Edits to an antibody Fv directed at a Paenibacillus larvae glycosyltransferase

The target was a glycosyltransferase family 2 protein from Paenibacillus larvae, possibly a single domain of it.

Target sequence: MEHPLVSVVIPAYNRPHTLKIAIDSVLEQTYPNIEIIICDDSSNNEVQQMLEAAYLQSYPQIKYHKNEKNLFLENWHKCFGLASGEYINYLMDDDVFHKEKISKMLYFLTK

Starting Fv, numbered sequentially along each chain: VH: EVQLVESGGGLVQPGGSLRLSCAASGFDINTYPVHWVRQAPGKGLEWVGWIYAGDDRTDYADSVKGRFTISADTSKNTAYLQMNSLRAEDTAVYYCARELGPLDYWGQGTLVTVSS VL: DIQMTQSPSSLSASVGDRVTITCRASQDIKKLLAWYQQKPGKAPKLLIYSASKLQSGVPSRFSGSGSGTDFTLTISSLQPEDFATYYCQQNTKTSITFGQGTKVEIK

The predicted pose of the binder on its target:
């Protein structure tokens, strides 16, 4: 497979704007075959509202799951279990990837 | 309850300066972007700029870049629009608005008139 | 910048009419479009986000559709309180721009 699927997993908690910045850093990757999995452990619906407005109808590679109750550490396990990519990366909802992060990772791993 | 209240509008001569305030309540301006949008009399809405106070990011429309500066005082939960080198075409009602996806809450606006 | 062109710039309609307003983007904005209602002397009010999602508290007679470059706001049965100016707005990662507005007046 020339470009295997890479999953980027983002656990989210109550930080809609930093999450937006994190998501955008993944969307700007030079590597083309990415799914983004967001597991939302937030205490209100504002992350969901932001995602519905800015991402979920426009970017089909983004998958969203909101927990019905706060899962804390179990949110990571849920997020990981939803990933379908051959390679899995995680990204904090207040962090970013450099544009070539995934391409360079795959180059290294496949040589 | 989310509210935004603009203040500081008034009459100013061309070339003058004015600072507008946007006092926010019901949310923390440190965690949501705040935008400035203006509307000249009888005209449409024009985006001016925004600030994300959490990491001091700003951006501006080309029409105001270099003349206007957006800042925030998070201890007062207030954003500011510093307007310098004012021109007649800057005459407008100035709104501030919160971003959560779209601009979901708006203030009522403050009028700035630039006239000799 | 991405230009947003609304059509028509104004229209006259009667209570009960079906009203359609269009908005065209100069390039693909996916579904990153919002609609606002503004009455004279008042701030704009969000009606629709993500092209078709209705904001809480907005009557169901309002609906939005479209993707890419062409978008539509529809009022299925115009009410007296709907006479206002309507703006579309795009919010892509690179810019925020508004359409020039569509004024809906009593016929």
């Amino acid at each position: 497979m020339e470009h295997p699927l890479v999953s980027v997993v983002i656990p989210a908690y109550n930080r809609p704007h930093t999450l937006k910045i994190a998501i955008d850093s993944v969307l700007e990757q030079t590597y083309p075959n990415i799914e983004i999995i967001i597991c939302d452990d937030s205490s209100n619906n504002e992350v969901q509202q932001m995602l519905e407005a800015a991402y979920l109808q426009s970017y089909p590679q983004i998958k969203y799951h909101k927990n019905e109750k706060n899962l804390f550490l179990e949110n990571w396990h849920k997020c990981f279990g939803l990933a379908s990519g051959e390679y899995i990366n995680y990204l904090m909802d207040d962090d970013v990837f450099h544009k070539e992060k995934i391409s360079k990772m795959l180059y290294f791993l496949t040589k | 309850e989310v509210q935004l209240v603009e203040s500081g509008g008034g009459l100013v001569q061309p070339g003058g300066s004015l600072r507008l305030s946007c006092a926010a309540s019901g949310f923390d301006i440190n965690t949501y972007p705040v935008h400035w949008v203006r509307q000249a009399p009888g005209k449409g809405l024009e985006w001016v700029g925004w600030i994300y106070a959490g990491d001091d990011r700003t951006d501006y429309a080309d029409s105001v870049k270099g003349r206007f500066t957006i800042s925030a005082d998070t201890s007062k939960n207030t954003a500011y629009l510093q307007m310098n080198s004012l021109r007649a075409e800057d005459t407008a009602v100035y709104y501030c608005a919160r971003e959560l996806g779209p601009l979901d809450y708006w203030g009522q606006g403050t009028l700035v008139t630039v006239s000799s | 910048d991405i230009q947003m062109t609304q059509s028509p710039s104004s229209l006259s309609a009667s209570v009960g009419d079906r009203v359609t307003i269009t908005c065209r983007a100069s390039q693909d904005i996916k579904k990153l479009l919002a609609w606002y209602q503004q009455k004279p002397g008042k701030a704009p009010k969000l009606l629709i986000y993500s092209a078709s999602k209705l904001q809480s508290g907005v009557p169901s007679r309002f609906s939005g559709s479209g993707s890419g470059t062409d978008f539509t706001l529809t009022i299925s049965s115009l009410q007296p309180e709907d006479f206002a100016t309507y703006y579309c707005q795009q919010n892509t990662k690179t810019s925020i721009t508004f359409g020039q507005g569509t004024k809906v007046e009593i016929k």

All structures and binding effects described here were computed, and none was measured.

In trial 1, heavy-chain Tyr52 to Arg and light-chain Tyr49 to His were predicted to weaken binding greatly. Tyr52, in CDR-H2, had packed against target His17, and the framework Tyr49 against target Glu52 and Ala53. The variant could not be placed reliably on the target, so its contacts were unknown. Replacing broad rings with a flexible cation and a smaller ring may have cost packing at either site.

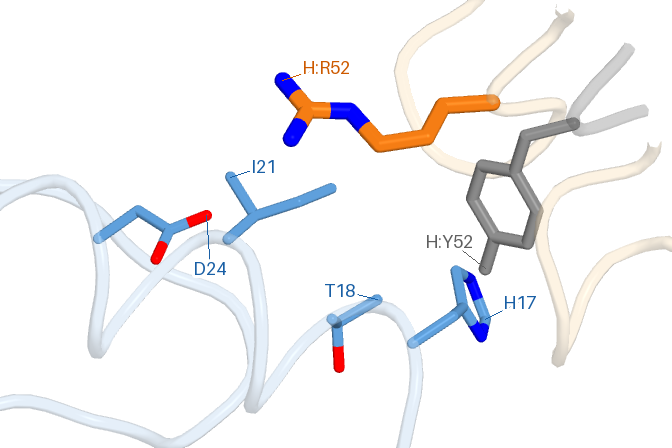
Heavy-chain Tyr52 to Arg near target His17, Thr18, Ile21 and Asp24, with the old side chain gray, the new one orange and target residues blue. In every panel, a dashed line is a polar contact in that particular model; only those that persist from model to model count as bonds in the text.

With heavy-chain Tyr52 to Thr and light-chain Lys93 to Trp, in trial 2, the target was expected to be held far more weakly. No dependable pose emerged. Lys93, in CDR-L3, had lain against target Asp24 and formed a salt bridge with target Glu28, which a neutral indole could not reproduce. Threonine also offered target His17 much less surface.

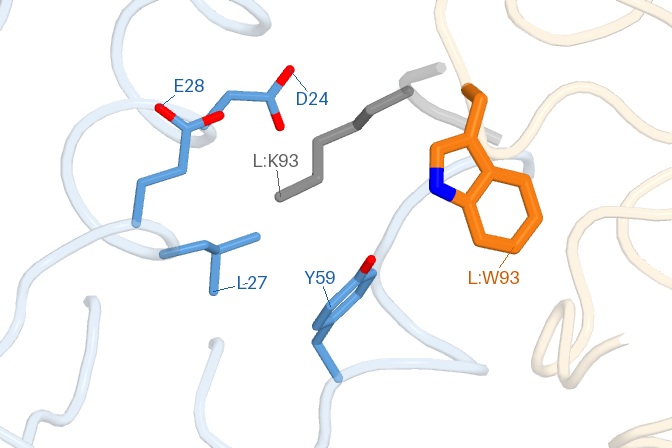
Light-chain Lys93 to Trp, overlaid on the parent pose, near target Asp24, Leu27, Glu28 and Tyr59.

Trial 3 combined light-chain Lys31 to Ile and Ser52 to Ile, and fell far below the parent sequence in the predictions. Lys31, in CDR-L1, had packed on target Gln57 and made a backbone hydrogen bond with target Ser58, while Ser52, in CDR-L2, only grazed Gln57. The binding mode became uncertain, perhaps because two branched hydrocarbons suited this polar patch poorly.

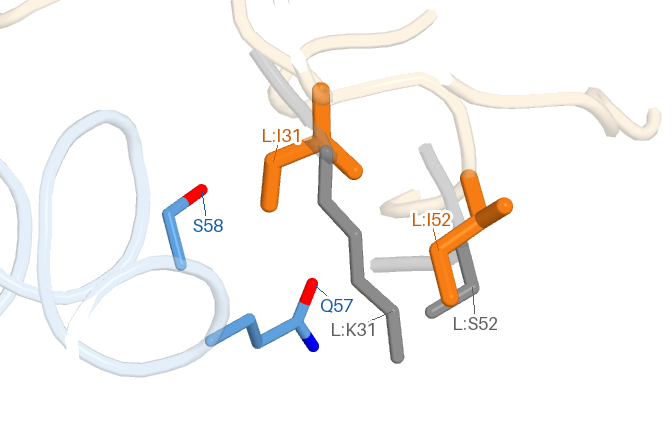
Light-chain Lys31 to Ile and Ser52 to Ile beside target Gln57 and Ser58.

In trial 4, heavy-chain Pro33 to Ala and Tyr52 to Ile sharply reduced predicted binding. Pro33, in CDR-H1, and Tyr52 had both rested on target His17. The variant had no credible placement, plausibly because the histidine lost two rings to pack against at once.

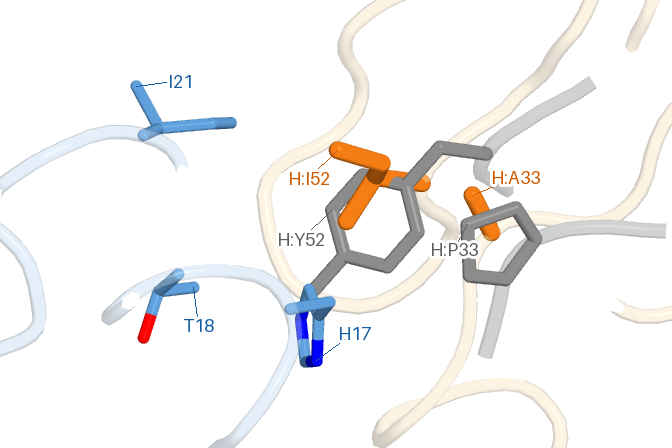
Heavy-chain Pro33 to Ala and Tyr52 to Ile near target His17, Thr18 and Ile21.

Given heavy-chain Tyr52 to Asn and light-chain Lys30 to Tyr, in trial 5, the Fv was modelled as holding the target much more loosely. Its pose was unresolved. Lys30, in CDR-L1, had lain along target Ser58 and Tyr59, where a rigid ring may have fitted less easily, and the small amide at heavy-chain 52 probably covered target His17 poorly.

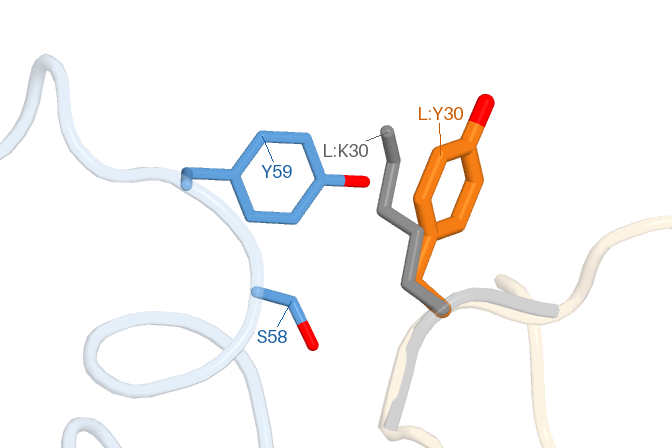
Light-chain Lys30 to Tyr, superposed on the parent pose, beside target Ser58 and Tyr59.

Trial 6 paired heavy-chain Arg98 to Leu with light-chain Lys30 to Tyr, and greatly underperformed the parent sequence in the computation. Again no reliable complex resulted. Arg98, in CDR-H3, had formed a salt bridge with target Glu46, which leucine could not make. The two edits also removed two positive charges facing an acidic target, although their separate costs were unknown.

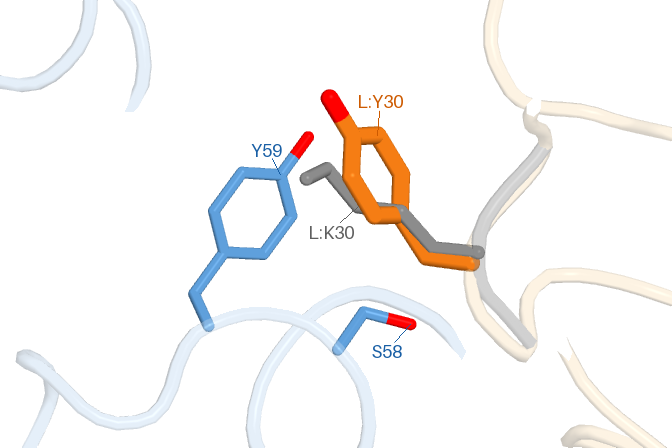
Light-chain Lys30 to Tyr, placed on the parent pose, with target Ser58 and Tyr59.

In trial 7, heavy-chain Tyr32 to Phe and Tyr52 to Gln were predicted to weaken binding. Tyr32, in CDR-H1, had packed on target Pro16 and Glu46 and hydrogen-bonded to the latter. The new pose was doubtful, but phenylalanine lacked the hydroxyl suited to that carboxylate, and glutamine offered target His17 no ring. Either loss could have contributed.

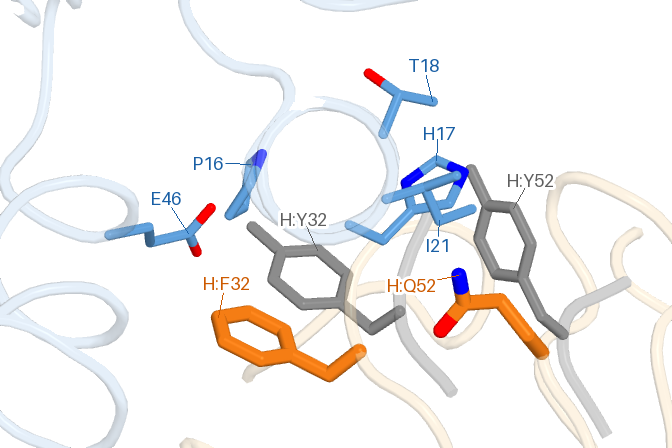
Heavy-chain Tyr32 to Phe and Tyr52 to Gln near target Pro16, His17, Thr18, Ile21 and Glu46.

Had heavy-chain Tyr32 to Ser and Gly101 to Arg been adopted from trial 8, the expected hold on the target would have been far weaker. The variant found no convincing orientation. Serine was probably too short to replace Tyr32 against target Pro16 and Glu46. Gly101, in CDR-H3, had just brushed target Met50 and Ala53, where an arginine may have lacked room.

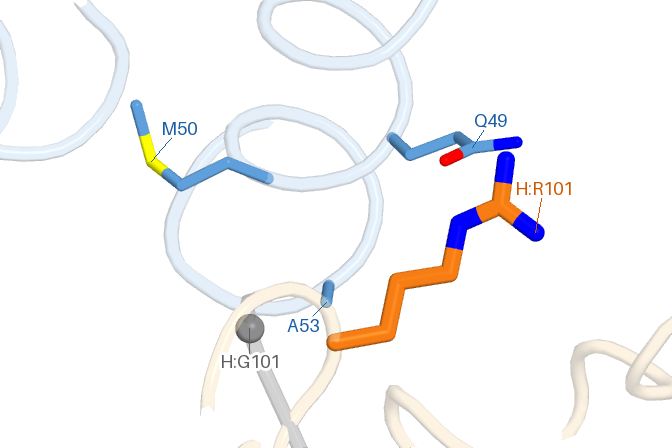
Heavy-chain Gly101 to Arg, overlaid on the parent pose, near target Gln49, Met50 and Ala53.

Trial 9, heavy-chain Arg57 to Tyr with light-chain Ser50 to Tyr, trailed the parent sequence by a wide predicted margin. Arg57, in CDR-H2, had scarcely reached target Ile21. Ser50, in CDR-L2, had packed on target Ala53 and hydrogen-bonded to target Gln57 and the backbone of target Glu52. No trustworthy pose was obtained, possibly because a large ring crowded this close polar contact.

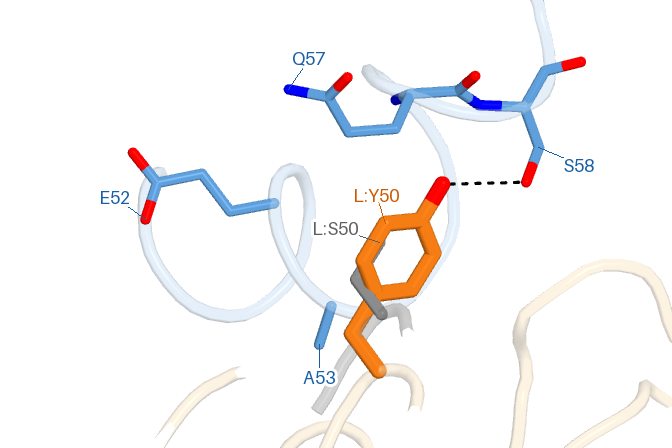
Light-chain Ser50 to Tyr among target Glu52, Ala53, Gln57 and Ser58.

In trial 10, heavy-chain Tyr52 to Phe and Arg57 to Gln strengthened predicted binding. Phe52 kept the contact with target His17 and added target Thr18, whereas Gln57 gave up the marginal contact with target Ile21. Alongside the earlier replacements at heavy-chain 52, this suggested that the ring mattered and the hydroxyl did not, though no trial changed that position alone. Both edits entered the parent sequence.

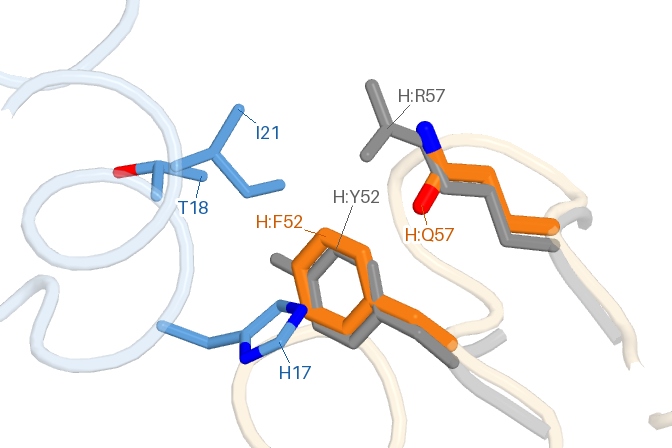
Heavy-chain Tyr52 to Phe and Arg57 to Gln near target His17, Thr18 and Ile21.

With heavy-chain Gln57 to Tyr and Leu100 to Ile, in trial 11, the target was expected to be held more weakly. Neither residue at position 57 made a lasting contact. Leu100, in CDR-H3, had packed on target Pro16, Glu46, Gln49 and Met50, but isoleucine kept only Glu46 and Met50, perhaps because it branches nearer the backbone. A new hydrogen bond from light-chain Gln55 to target Gln49 apparently did not compensate.

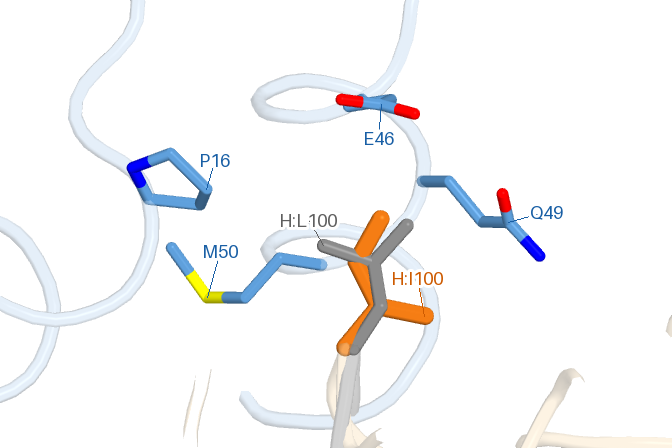
Heavy-chain Leu100 to Ile among target Pro16, Glu46, Gln49 and Met50.

Trial 12 joined heavy-chain Leu100 to Arg with light-chain Ser50 to Thr, and stood far below the parent sequence in the predictions. Its placement was uncertain. Despite the nearby target Glu46, a long charged chain may have fitted the leucine's site poorly. The added methyl of threonine could also have disturbed the serine's approach to target Ala53 and the Glu52 backbone.

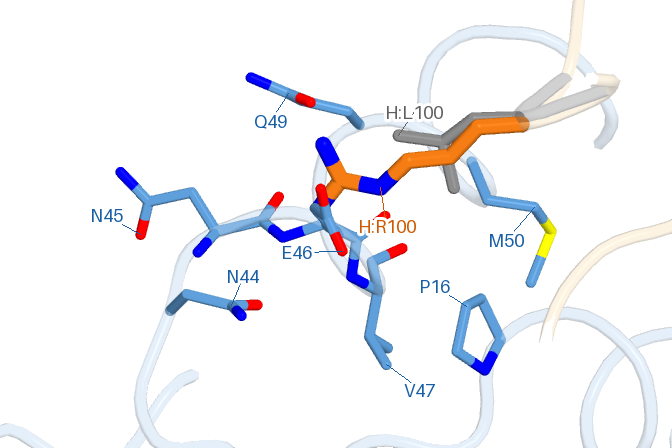
Heavy-chain Leu100 to Arg, superposed on the parent pose, near target Pro16, Glu46, Gln49 and Met50.

In trial 13, light-chain Ser52 to Asn and Asn91 to Tyr were predicted to strengthen binding. Neither original residue had engaged the target consistently. Asn52 hydrogen-bonded to target Gln57, and Tyr91, in CDR-L3, packed on target Ala53 and Ala54 and hydrogen-bonded to the Ala53 backbone. Longer side chains seemed to have bridged gaps, with the small alanines leaving room for a ring. Both edits were carried forward.

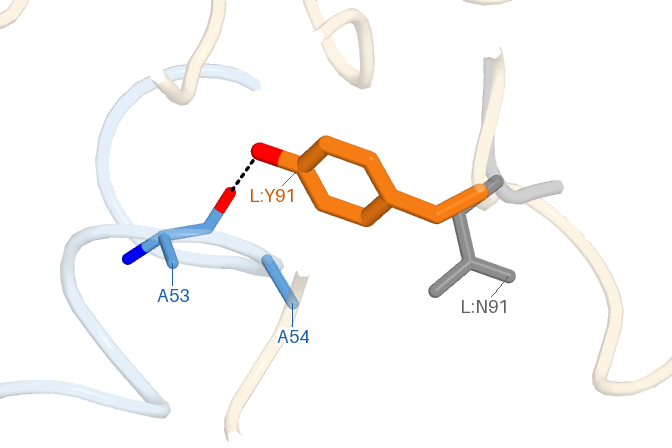
Light-chain Asn91 to Tyr beside target Ala53 and Ala54.

Under heavy-chain Pro33 to Leu and Glu99 to Thr, in trial 14, the modelled hold on the target became far weaker. Leu33 still packed on target His17, while Thr99, in CDR-H3, lost the glutamate's faint contacts with target His17 and Lys20. Heavy-chain Tyr32 also left target Pro16, and the salt bridge from heavy-chain Arg98 to target Glu46 disappeared. The edits may therefore have displaced their neighbors in both loops.

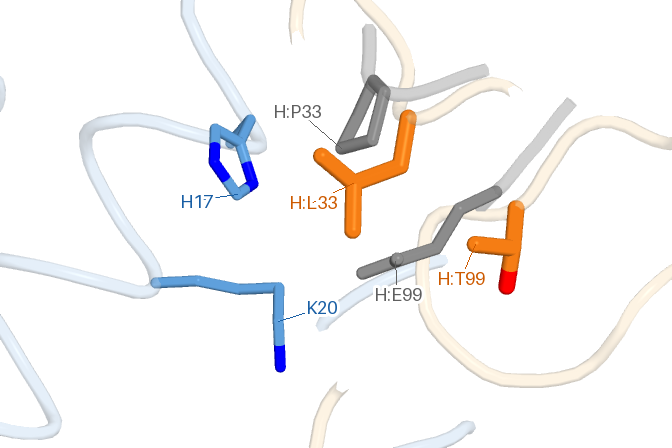
Heavy-chain Pro33 to Leu and Glu99 to Thr near target His17 and Lys20.

Trial 15, heavy-chain Thr31 to Asp with Pro102 to Val, outperformed the parent sequence in the predictions. Asp31, in CDR-H1, only skimmed target His17, as threonine had, so its contacts explained little. Val102, in CDR-H3, packed on target Ala53, which proline had hardly reached. Heavy-chain Phe52 gained target Ile21 and light-chain Leu32 gained target Ser58, while light-chain Tyr91 lost target Ala54, suggesting a small resettling of the interface. Both edits were kept.

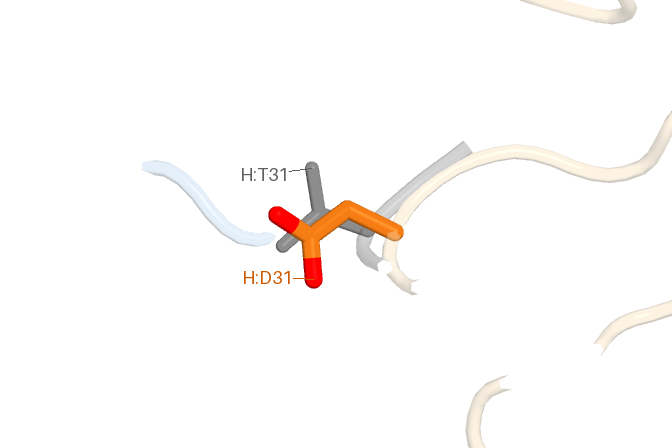
Heavy-chain Thr31 to Asp, with no target residue close enough to be drawn.

The best design overall carried heavy-chain Asp31, Phe52, Gln57 and Val102 and light-chain Asn52 and Tyr91. It was predicted to bind far better than the starting Fv, with a confidently modelled interface.

Final sequence: VH: EVQLVESGGGLVQPGGSLRLSCAASGFDINDYPVHWVRQAPGKGLEWVGWIFAGDDQTDYADSVKGRFTISADTSKNTAYLQMNSLRAEDTAVYYCARELGVLDYWGQGTLVTVSS VL: DIQMTQSPSSLSASVGDRVTITCRASQDIKKLLAWYQQKPGKAPKLLIYSANKLQSGVPSRFSGSGSGTDFTLTISSLQPEDFATYYCQQYTKTSITFGQGTKVEIK

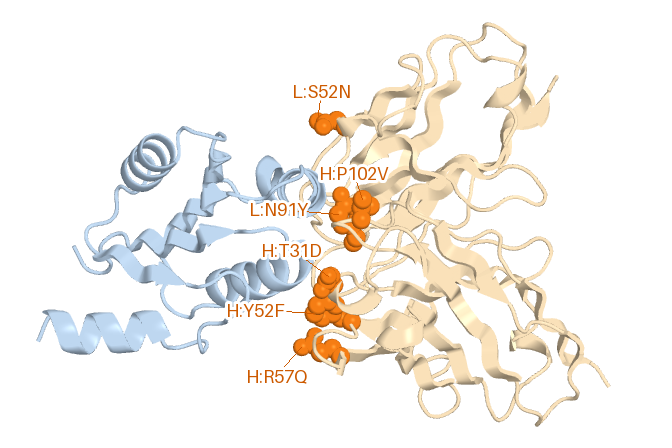
The final complex, with the target pale blue, the Fv pale orange and side chains differing from the start as orange spheres.

On the heavy chain, the predictions favored an aromatic ring at 52 against target His17, Thr18 and Ile21, with Pro33 alongside. They also favored Tyr32 and Arg98 as polar partners for target Glu46, leucine at 100 between target Pro16 and Met50, and a compact hydrophobe at 102 on target Ala53.

On the light chain, they favored tyrosines at 49 and 91 around target Ala53, a small serine at 50, and an amide at 52 for target Gln57. The best design kept Lys30, Lys31, Leu32 and Lys53 along the target stretch from Glu52 to Tyr59, and Lys93 opposite target Asp24 and Glu28.

Although all edits came in pairs, the predictions argued against removing the aromatic rings or salt bridges, enlarging light-chain Ser50 or heavy-chain Gly101, and replacing heavy-chain Pro33 or Leu100. They favored preserving these anchors while extending packing and hydrogen bonding from positions that had made little contact.